# Designing a minibinder against a peptidoglycan recognition protein family target

The target is a peptidoglycan recognition protein family domain-containing protein.

Target sequence: MKEIIIHCAATPNGKHFTAKDIHDWHLERGWSGIGYHYVIRVDGVLEVGRPEYWTGAHAKGHNTGSIAICLIGTDKYNLDQWSILKKLLTKLSAKYIGAKIIGHNEISNKSCPGFDVQEWLQKEFYKKA

Starting binder: QNLLRLKYMKQFVARLRELLSQKGVEISTSQLEQFFYYAMIVNEGKKPSSRQIEKFARIIVKYHNQ

This is the structural model for those sequences.
Amino acid sequence: MKEIIIHCAATPNGKHFTAKDIHDWHLERGWSGIGYHYVIRVDGVLEVGRPEYWTGAHAKGHNTGSIAICLIGTDKYNLDQWSILKKLLTKLSAKYIGAKIIGHNEISNKSCPGFDVQEWLQKEFYKKA
Amino acid sequence: QNLLRLKYMKQFVARLRELLSQKGVEISTSQLEQFFYYAMIVNEGKKPSSRQIEKFARIIVKYHNQ
């Protein structure tokens, strides 16, 4: 496992959507269903999407050897979503030692996930080690 | 309802593990459970079919051999 990649759903901030919704949208695009492994909902629920053992469909050139986490929203997330993201990243980093955590916007020309992931990691994830 | 879902998940995990064992593949219970959760999304909450479980076994074996 090489990378853990943080995405957003590009949905209106605060509006509720589920892993099933994403699955349906990905089918409509002609894909085999949800391409993300995890979905962090606005109601404070973590959903499993595509199994980790299964290559995702979320970033050209980066699907193999990566785990995709999708925050429901565009660029504003609530406290529950941030807490779940931190807990999930702690678990995945312990499981996949040496995997890099990056934002989709670091490997594409998209704004997804709507924040500077490296800056957030330094302030909220790594700094109190 | 939660007891029924737990029963379905245990049956699913046991069957999937059995198929993988025939190919010399072993992965954790939590990894097998993720396929159950995915199947529940695909099936809109209905019990996964034997055919789906066999498909998941083939997927897991494919990735295990990479």

All structures and binding outcomes described here come from computational prediction rather than measurement.

## 1. I41N and E44Y

The binder's Ile41, on helix 2, rests against target Lys20 and His23, while its loop residue Glu44 forms a salt bridge with that lysine. Changing both reduces predicted binding, and no reliable pose emerges. Lost hydrophobic contact, lost charge pairing or both could be responsible.

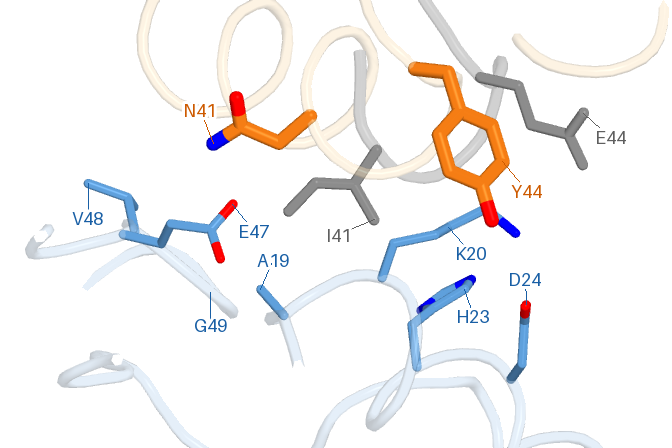
I41N and E44Y, with old side chains gray, new ones orange, and target residues including Lys20 and His23 blue. Here and below, any dashes link polar atoms that lie close in one sampled model; the description keeps to bonds found in a majority of the models.

## 2. Q34Y and I59Y

Binder Gln34, on helix 2, hydrogen-bonds to target Tyr38 and the Glu52 backbone and touches Val48 and Pro51. On helix 3, binder Ile59 meets target Trp54. The calculation strongly disfavors the pair and leaves the pose uncertain. Tyrosine may be unable to reproduce the glutamine's bonds, though neither change is isolated.

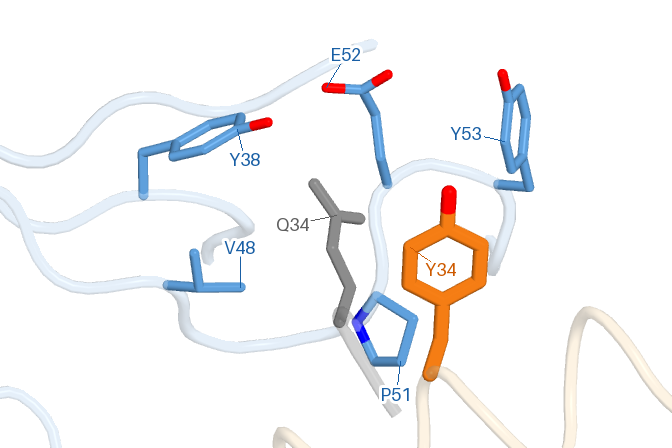
Q34Y beside target Tyr38, Pro51 and Glu52.

## 3. Y38R and F56V

The binder's own Tyr38, on helix 2, lies against target Ile34, Pro51 and Trp54, and its Phe56, on helix 3, grazes that tryptophan. Predicted binding is greatly reduced, with no dependable placement. One plausible cost is bringing a charge onto a largely nonpolar patch.

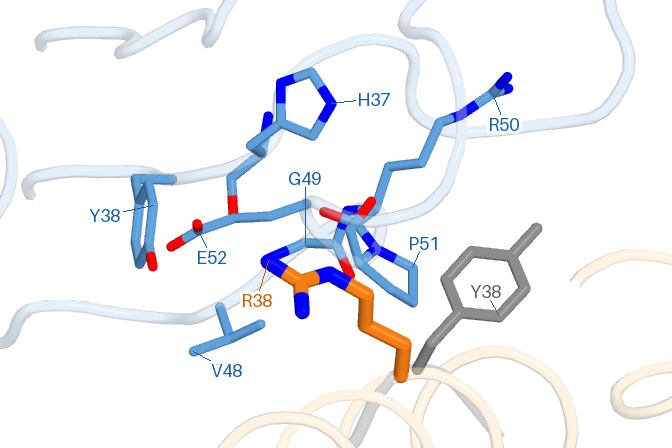
Y38R overlaid on the baseline pose, near target Gly49, Arg50 and Pro51.

## 4. P48V

Pro48 sits in a binder loop without lasting target contact. Predicted binding is essentially unchanged. Valine also fails to engage the target, which probably explains the result, and the starting design remains the baseline.

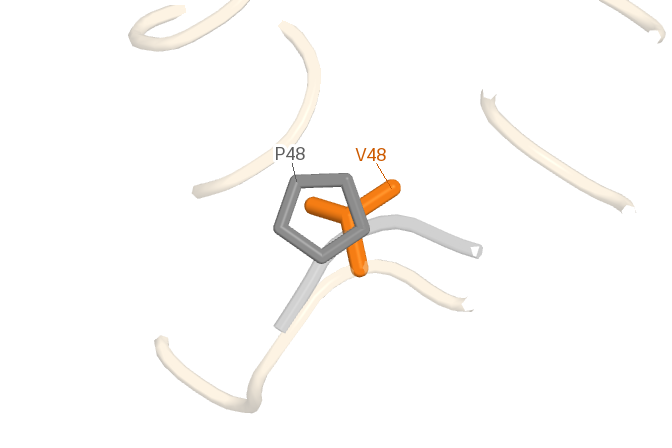
P48V, with no target residue close enough to draw.

## 5. Y38W

This change alone enlarges the binder ring that meets target Ile34, Pro51 and Trp54. It is strongly disfavored by the calculation, and the complex is poorly defined. Aromatic character is apparently not enough, so tyrosine's size or hydroxyl may matter.

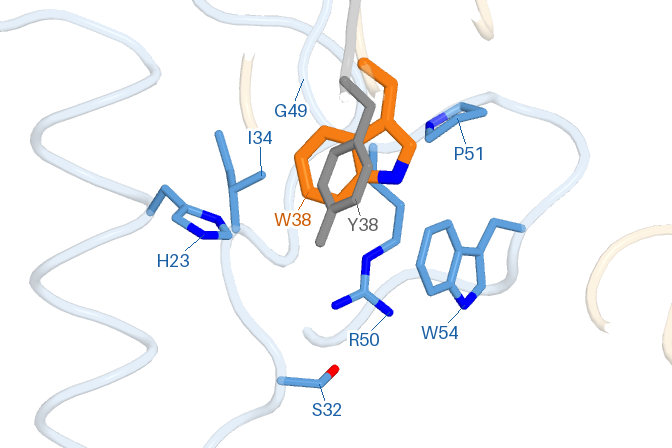
Y38W overlaid on the baseline pose, near target Ile34, Pro51 and Trp54.

## 6. Q34M

Methionine replaces the binder glutamine that bonds to target Tyr38 and the Glu52 backbone. Predicted binding drops sharply, leaving no trustworthy pose. Methionine is similar in size but lacks the amide, which suggests that those hydrogen bonds are important.

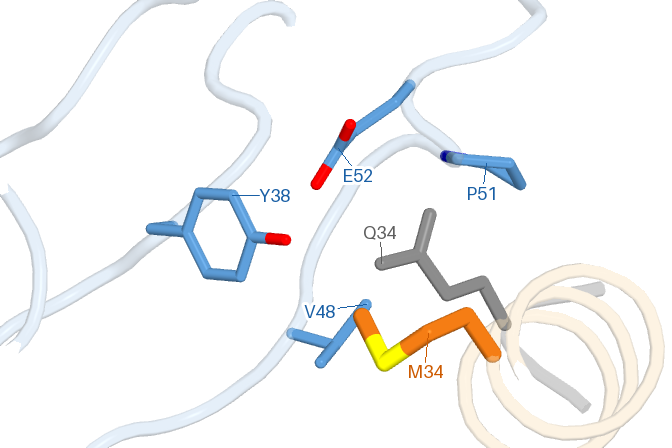
Q34M overlaid on the baseline pose, near target Tyr38 and Glu52.

## 7. F35L and I59R

Binder Phe35, on helix 2, contacts target Pro51 and Tyr53, while binder Ile59 touches target Trp54. The calculation disfavors this variant. Without a reliable pose, the effects of removing a ring and adding a charge are hard to interpret.

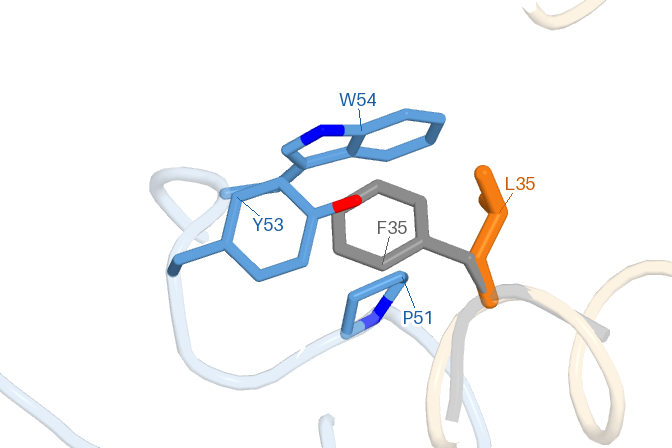
F35L beside target Pro51, Tyr53 and Trp54.

## 8. F35L

Here only the binder ring facing target Pro51 and Tyr53 is replaced. Predicted binding is greatly reduced, and placement is again uncertain. The leucine is therefore costly without I59R, perhaps because a smaller, branched side chain covers the target's rings poorly.

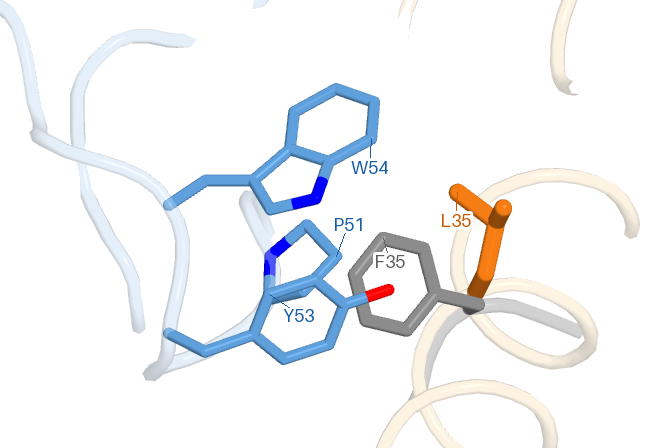
F35L with target Pro51, Tyr53 and Trp54.

## 9. Y38E and F56Y

Binder Tyr38, against target Ile34, Pro51 and Trp54, becomes an acid, while binder Phe56, just brushing target Trp54, gains a hydroxyl. The combination is heavily disfavored by the calculation and yields no clear pose. This fits a preference for tyrosine at position 38, although F56Y may contribute.

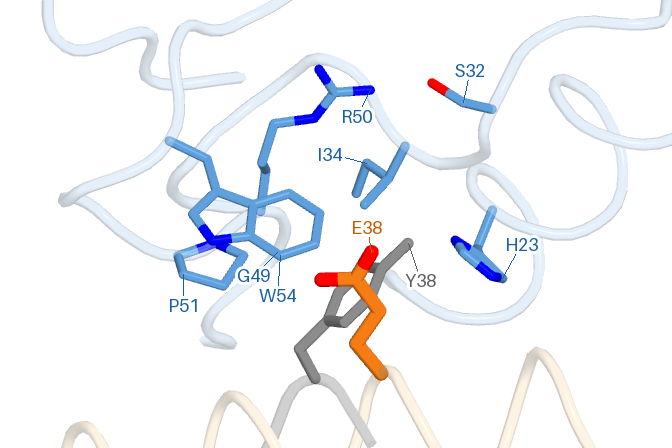
Y38E near target Ile34, Pro51 and Trp54.

## 10. Q34D and F35Y

Binder Gln34 bonds to target Tyr38 and the Glu52 backbone, and its neighbor Phe35 leans on target Pro51 and Tyr53. A large reduction in predicted binding follows, with the arrangement unresolved. Aspartate is shorter and lacks the amide donor, while the added hydroxyl may be awkward to bury. Either could be the cause.

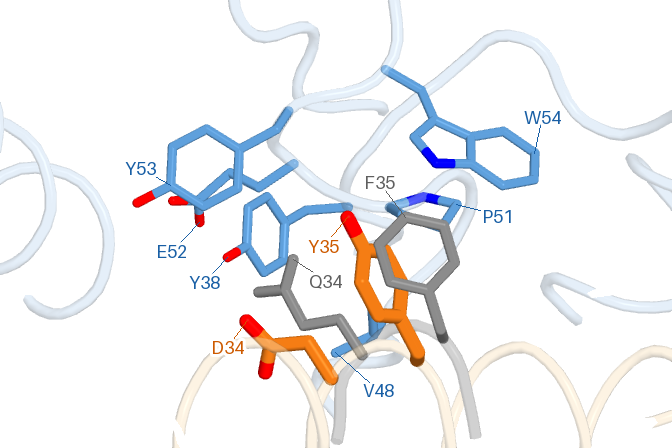
Q34D and F35Y near target Tyr38, Pro51, Glu52 and Tyr53.

## 11. I41M

The binder's branched Ile41 touches target Lys20 and His23. With methionine there, predicted binding is greatly improved, and this variant becomes the baseline. Met41 contacts target Ala19 and Lys20, while binder Val42 now reaches target His23. A flexible, unbranched chain probably lets this part of helix 2 settle more snugly.

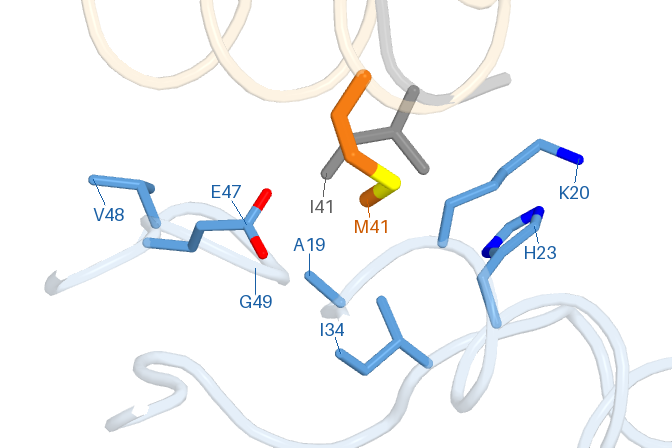
I41M near target Ala19, Lys20 and His23.

## 12. M41Y and Y63F

Binder Met41 meets target Ala19 and Lys20, and binder Tyr63, on helix 3, spans target Tyr53, Trp54 and Thr55. The calculation strongly disfavors these changes.

Tyr41 keeps methionine's partners, but Phe63 touches target Met1 and Tyr53, giving up Trp54 and Thr55. Binder Phe56 gains target Trp54, while binder Gln34, Tyr37 and Glu44 lose packing against target Glu52, Val48 and Lys20, respectively. Such scattered losses suggest a shifted interface, which either change might cause.

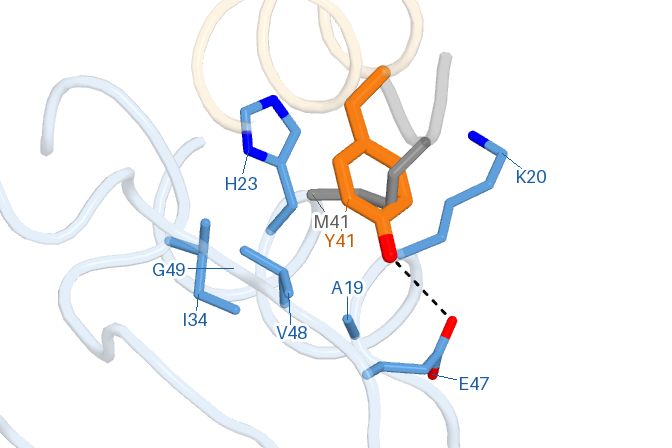
M41Y near target Ala19, Lys20 and His23.

## 13. M41F and E44Y

Both binder positions border target Lys20, with Met41 also touching target Ala19. Predicted binding is reduced. Phe41 reaches target Ala19, Lys20, His23 and Ile34, and Tyr44 hydrogen-bonds to the lysine. However, binder Tyr37, Tyr38 and Tyr63 lose their respective contacts with target Val48, His23 and Thr55. The added bulk may compromise the fit elsewhere, or the missing negative charge may matter.

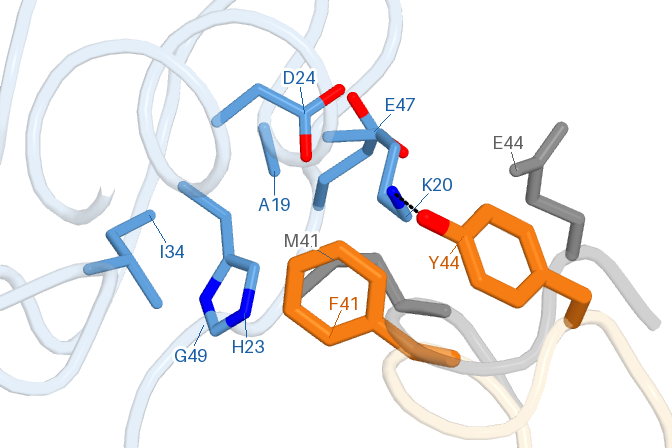
M41F and E44Y near target Ala19, Lys20, His23 and Ile34.

## 14. I27L and I59E

Ile27, in a binder loop, touches target Tyr53, and binder Ile59 touches target Trp54. The pair is favored by the calculation, so both enter the baseline.

Leu27 and Glu59 keep those partners. Binder Tyr63 trades packing against target Thr55 for hydrogen bonds to its side chain and backbone, and target Trp54 gains binder Phe56 while losing binder Tyr38. A small repositioning of helix 3 could explain the gain, but neither change can be credited alone.

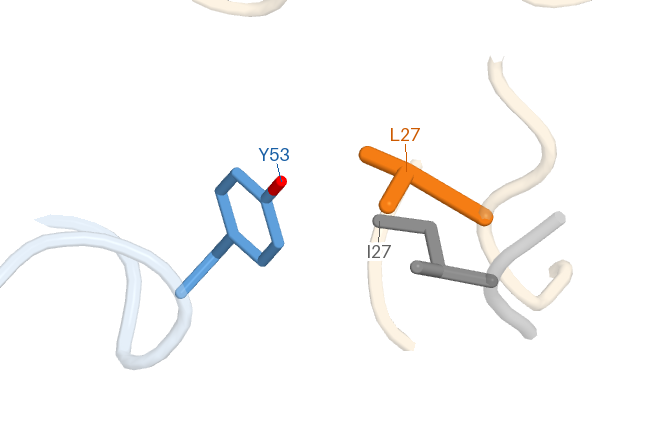
I27L beside target Tyr53.

## 15. Y38S and I60F

Binder Tyr38 now contacts target His23, Gly49, Arg50 and Pro51, while Ile60 on helix 3 meets target Tyr53. Predicted binding is sharply reduced, with no convincing pose. Serine likely leaves a gap where the ring sat, and crowding by Phe60 is also possible.

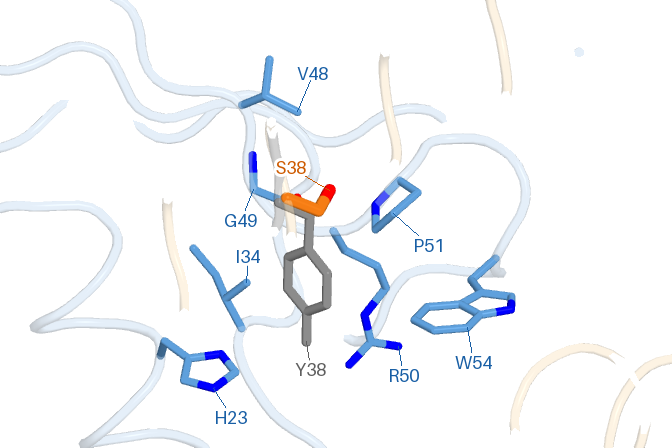
Y38S overlaid on the baseline pose, near target His23, Gly49, Arg50 and Pro51.

## 16. S30E and F56L

Ser30, on binder helix 2, only skims target Lys95, and binder Phe56 rests on target Trp54. Predicted binding is improved, and both changes are carried forward.

Glu30 forms a salt bridge with target Lys95, and Leu56 stays on target Trp54. Binder Tyr38 and Ile60 also gain that tryptophan, although the tyrosine leaves target Gly49 and Arg50. The benefit may come from charge pairing, better packing around the tryptophan or both.

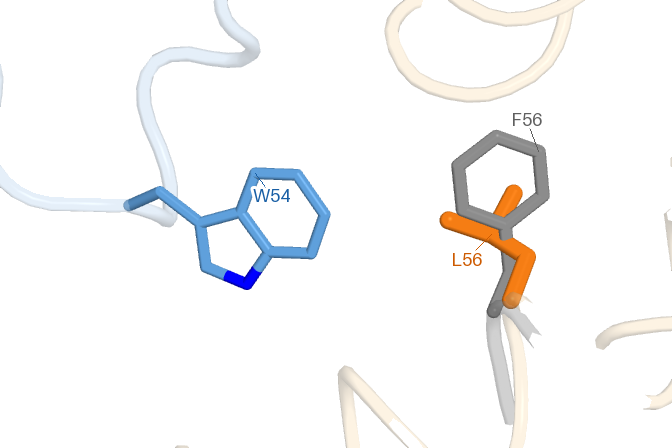
F56L beside target Trp54.

## 17. Q31L and M41W

Binder Gln31, on helix 2, lightly brushes target Tyr53, while binder Met41 contacts target Ala19, Lys20 and His23. The calculation strongly disfavors this variant.

Leu31 sits against target Tyr53, and Trp41 adds target Ile34, Gly49 and a hydrogen bond to the Val48 backbone. Binder Gln34 also gains target Val48, but binder Val42, Glu44 and Ile60 lose target His23, Lys20 and Trp54, respectively. The contacts alone do not explain so large a drop, though the bulky indole may displace its neighbors.

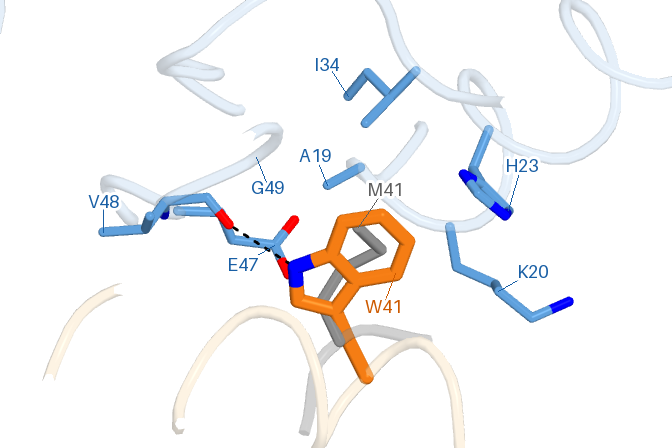
M41W near target Lys20, His23, Ile34 and Val48.

## The best design and what the target wants

Variant 16 is the best overall. It carries I27L, S30E, I41M, F56L and I59E, and its predicted binding is greatly improved over the start, with a confidently modelled interface.

Final binder: QNLLRLKYMKQFVARLRELLSQKGVELSTEQLEQFFYYAMMVNEGKKPSSRQIEKLAREIVKYHNQ

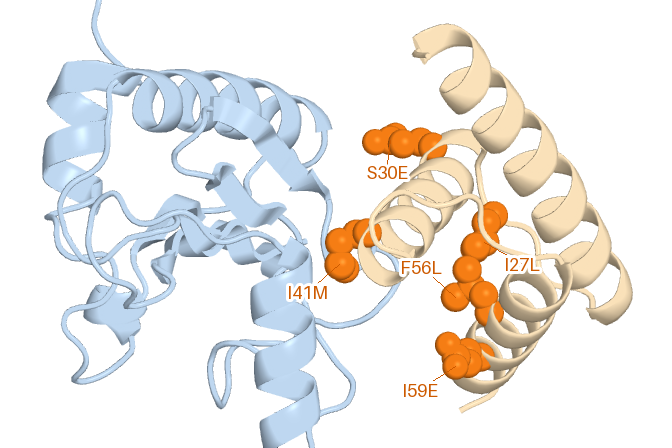
The final complex, with the target pale blue, the binder pale orange and side chains that differ from the start as orange spheres.

The predictions favor a binder whose helix 2 keeps three residues around target Pro51. Gln34 supplies an amide for target Tyr38 and Glu52, Phe35 offers a ring to target Tyr53 and Trp54, and binder Tyr38 spans target His23 to Trp54. At binder position 41, flexible methionine is favored against target Ala19, Lys20 and His23.

In the best model, binder Leu27, Leu56 and Ile60 give nonpolar cover to target Tyr53 and Trp54. Binder Tyr63 hydrogen-bonds to target Thr55 and the Tyr53 backbone, and binder His64 to target Tyr53. An acid at binder position 30 pairs with target Lys95, though its benefit is seen only alongside F56L.

The predictions argue against replacing binder Gln34, Phe35 or Tyr38, even with similar residues. They also disfavor the variants with asparagine or an aromatic ring at position 41, tyrosine at 44 or phenylalanine at 63, although each of these comes with a second change.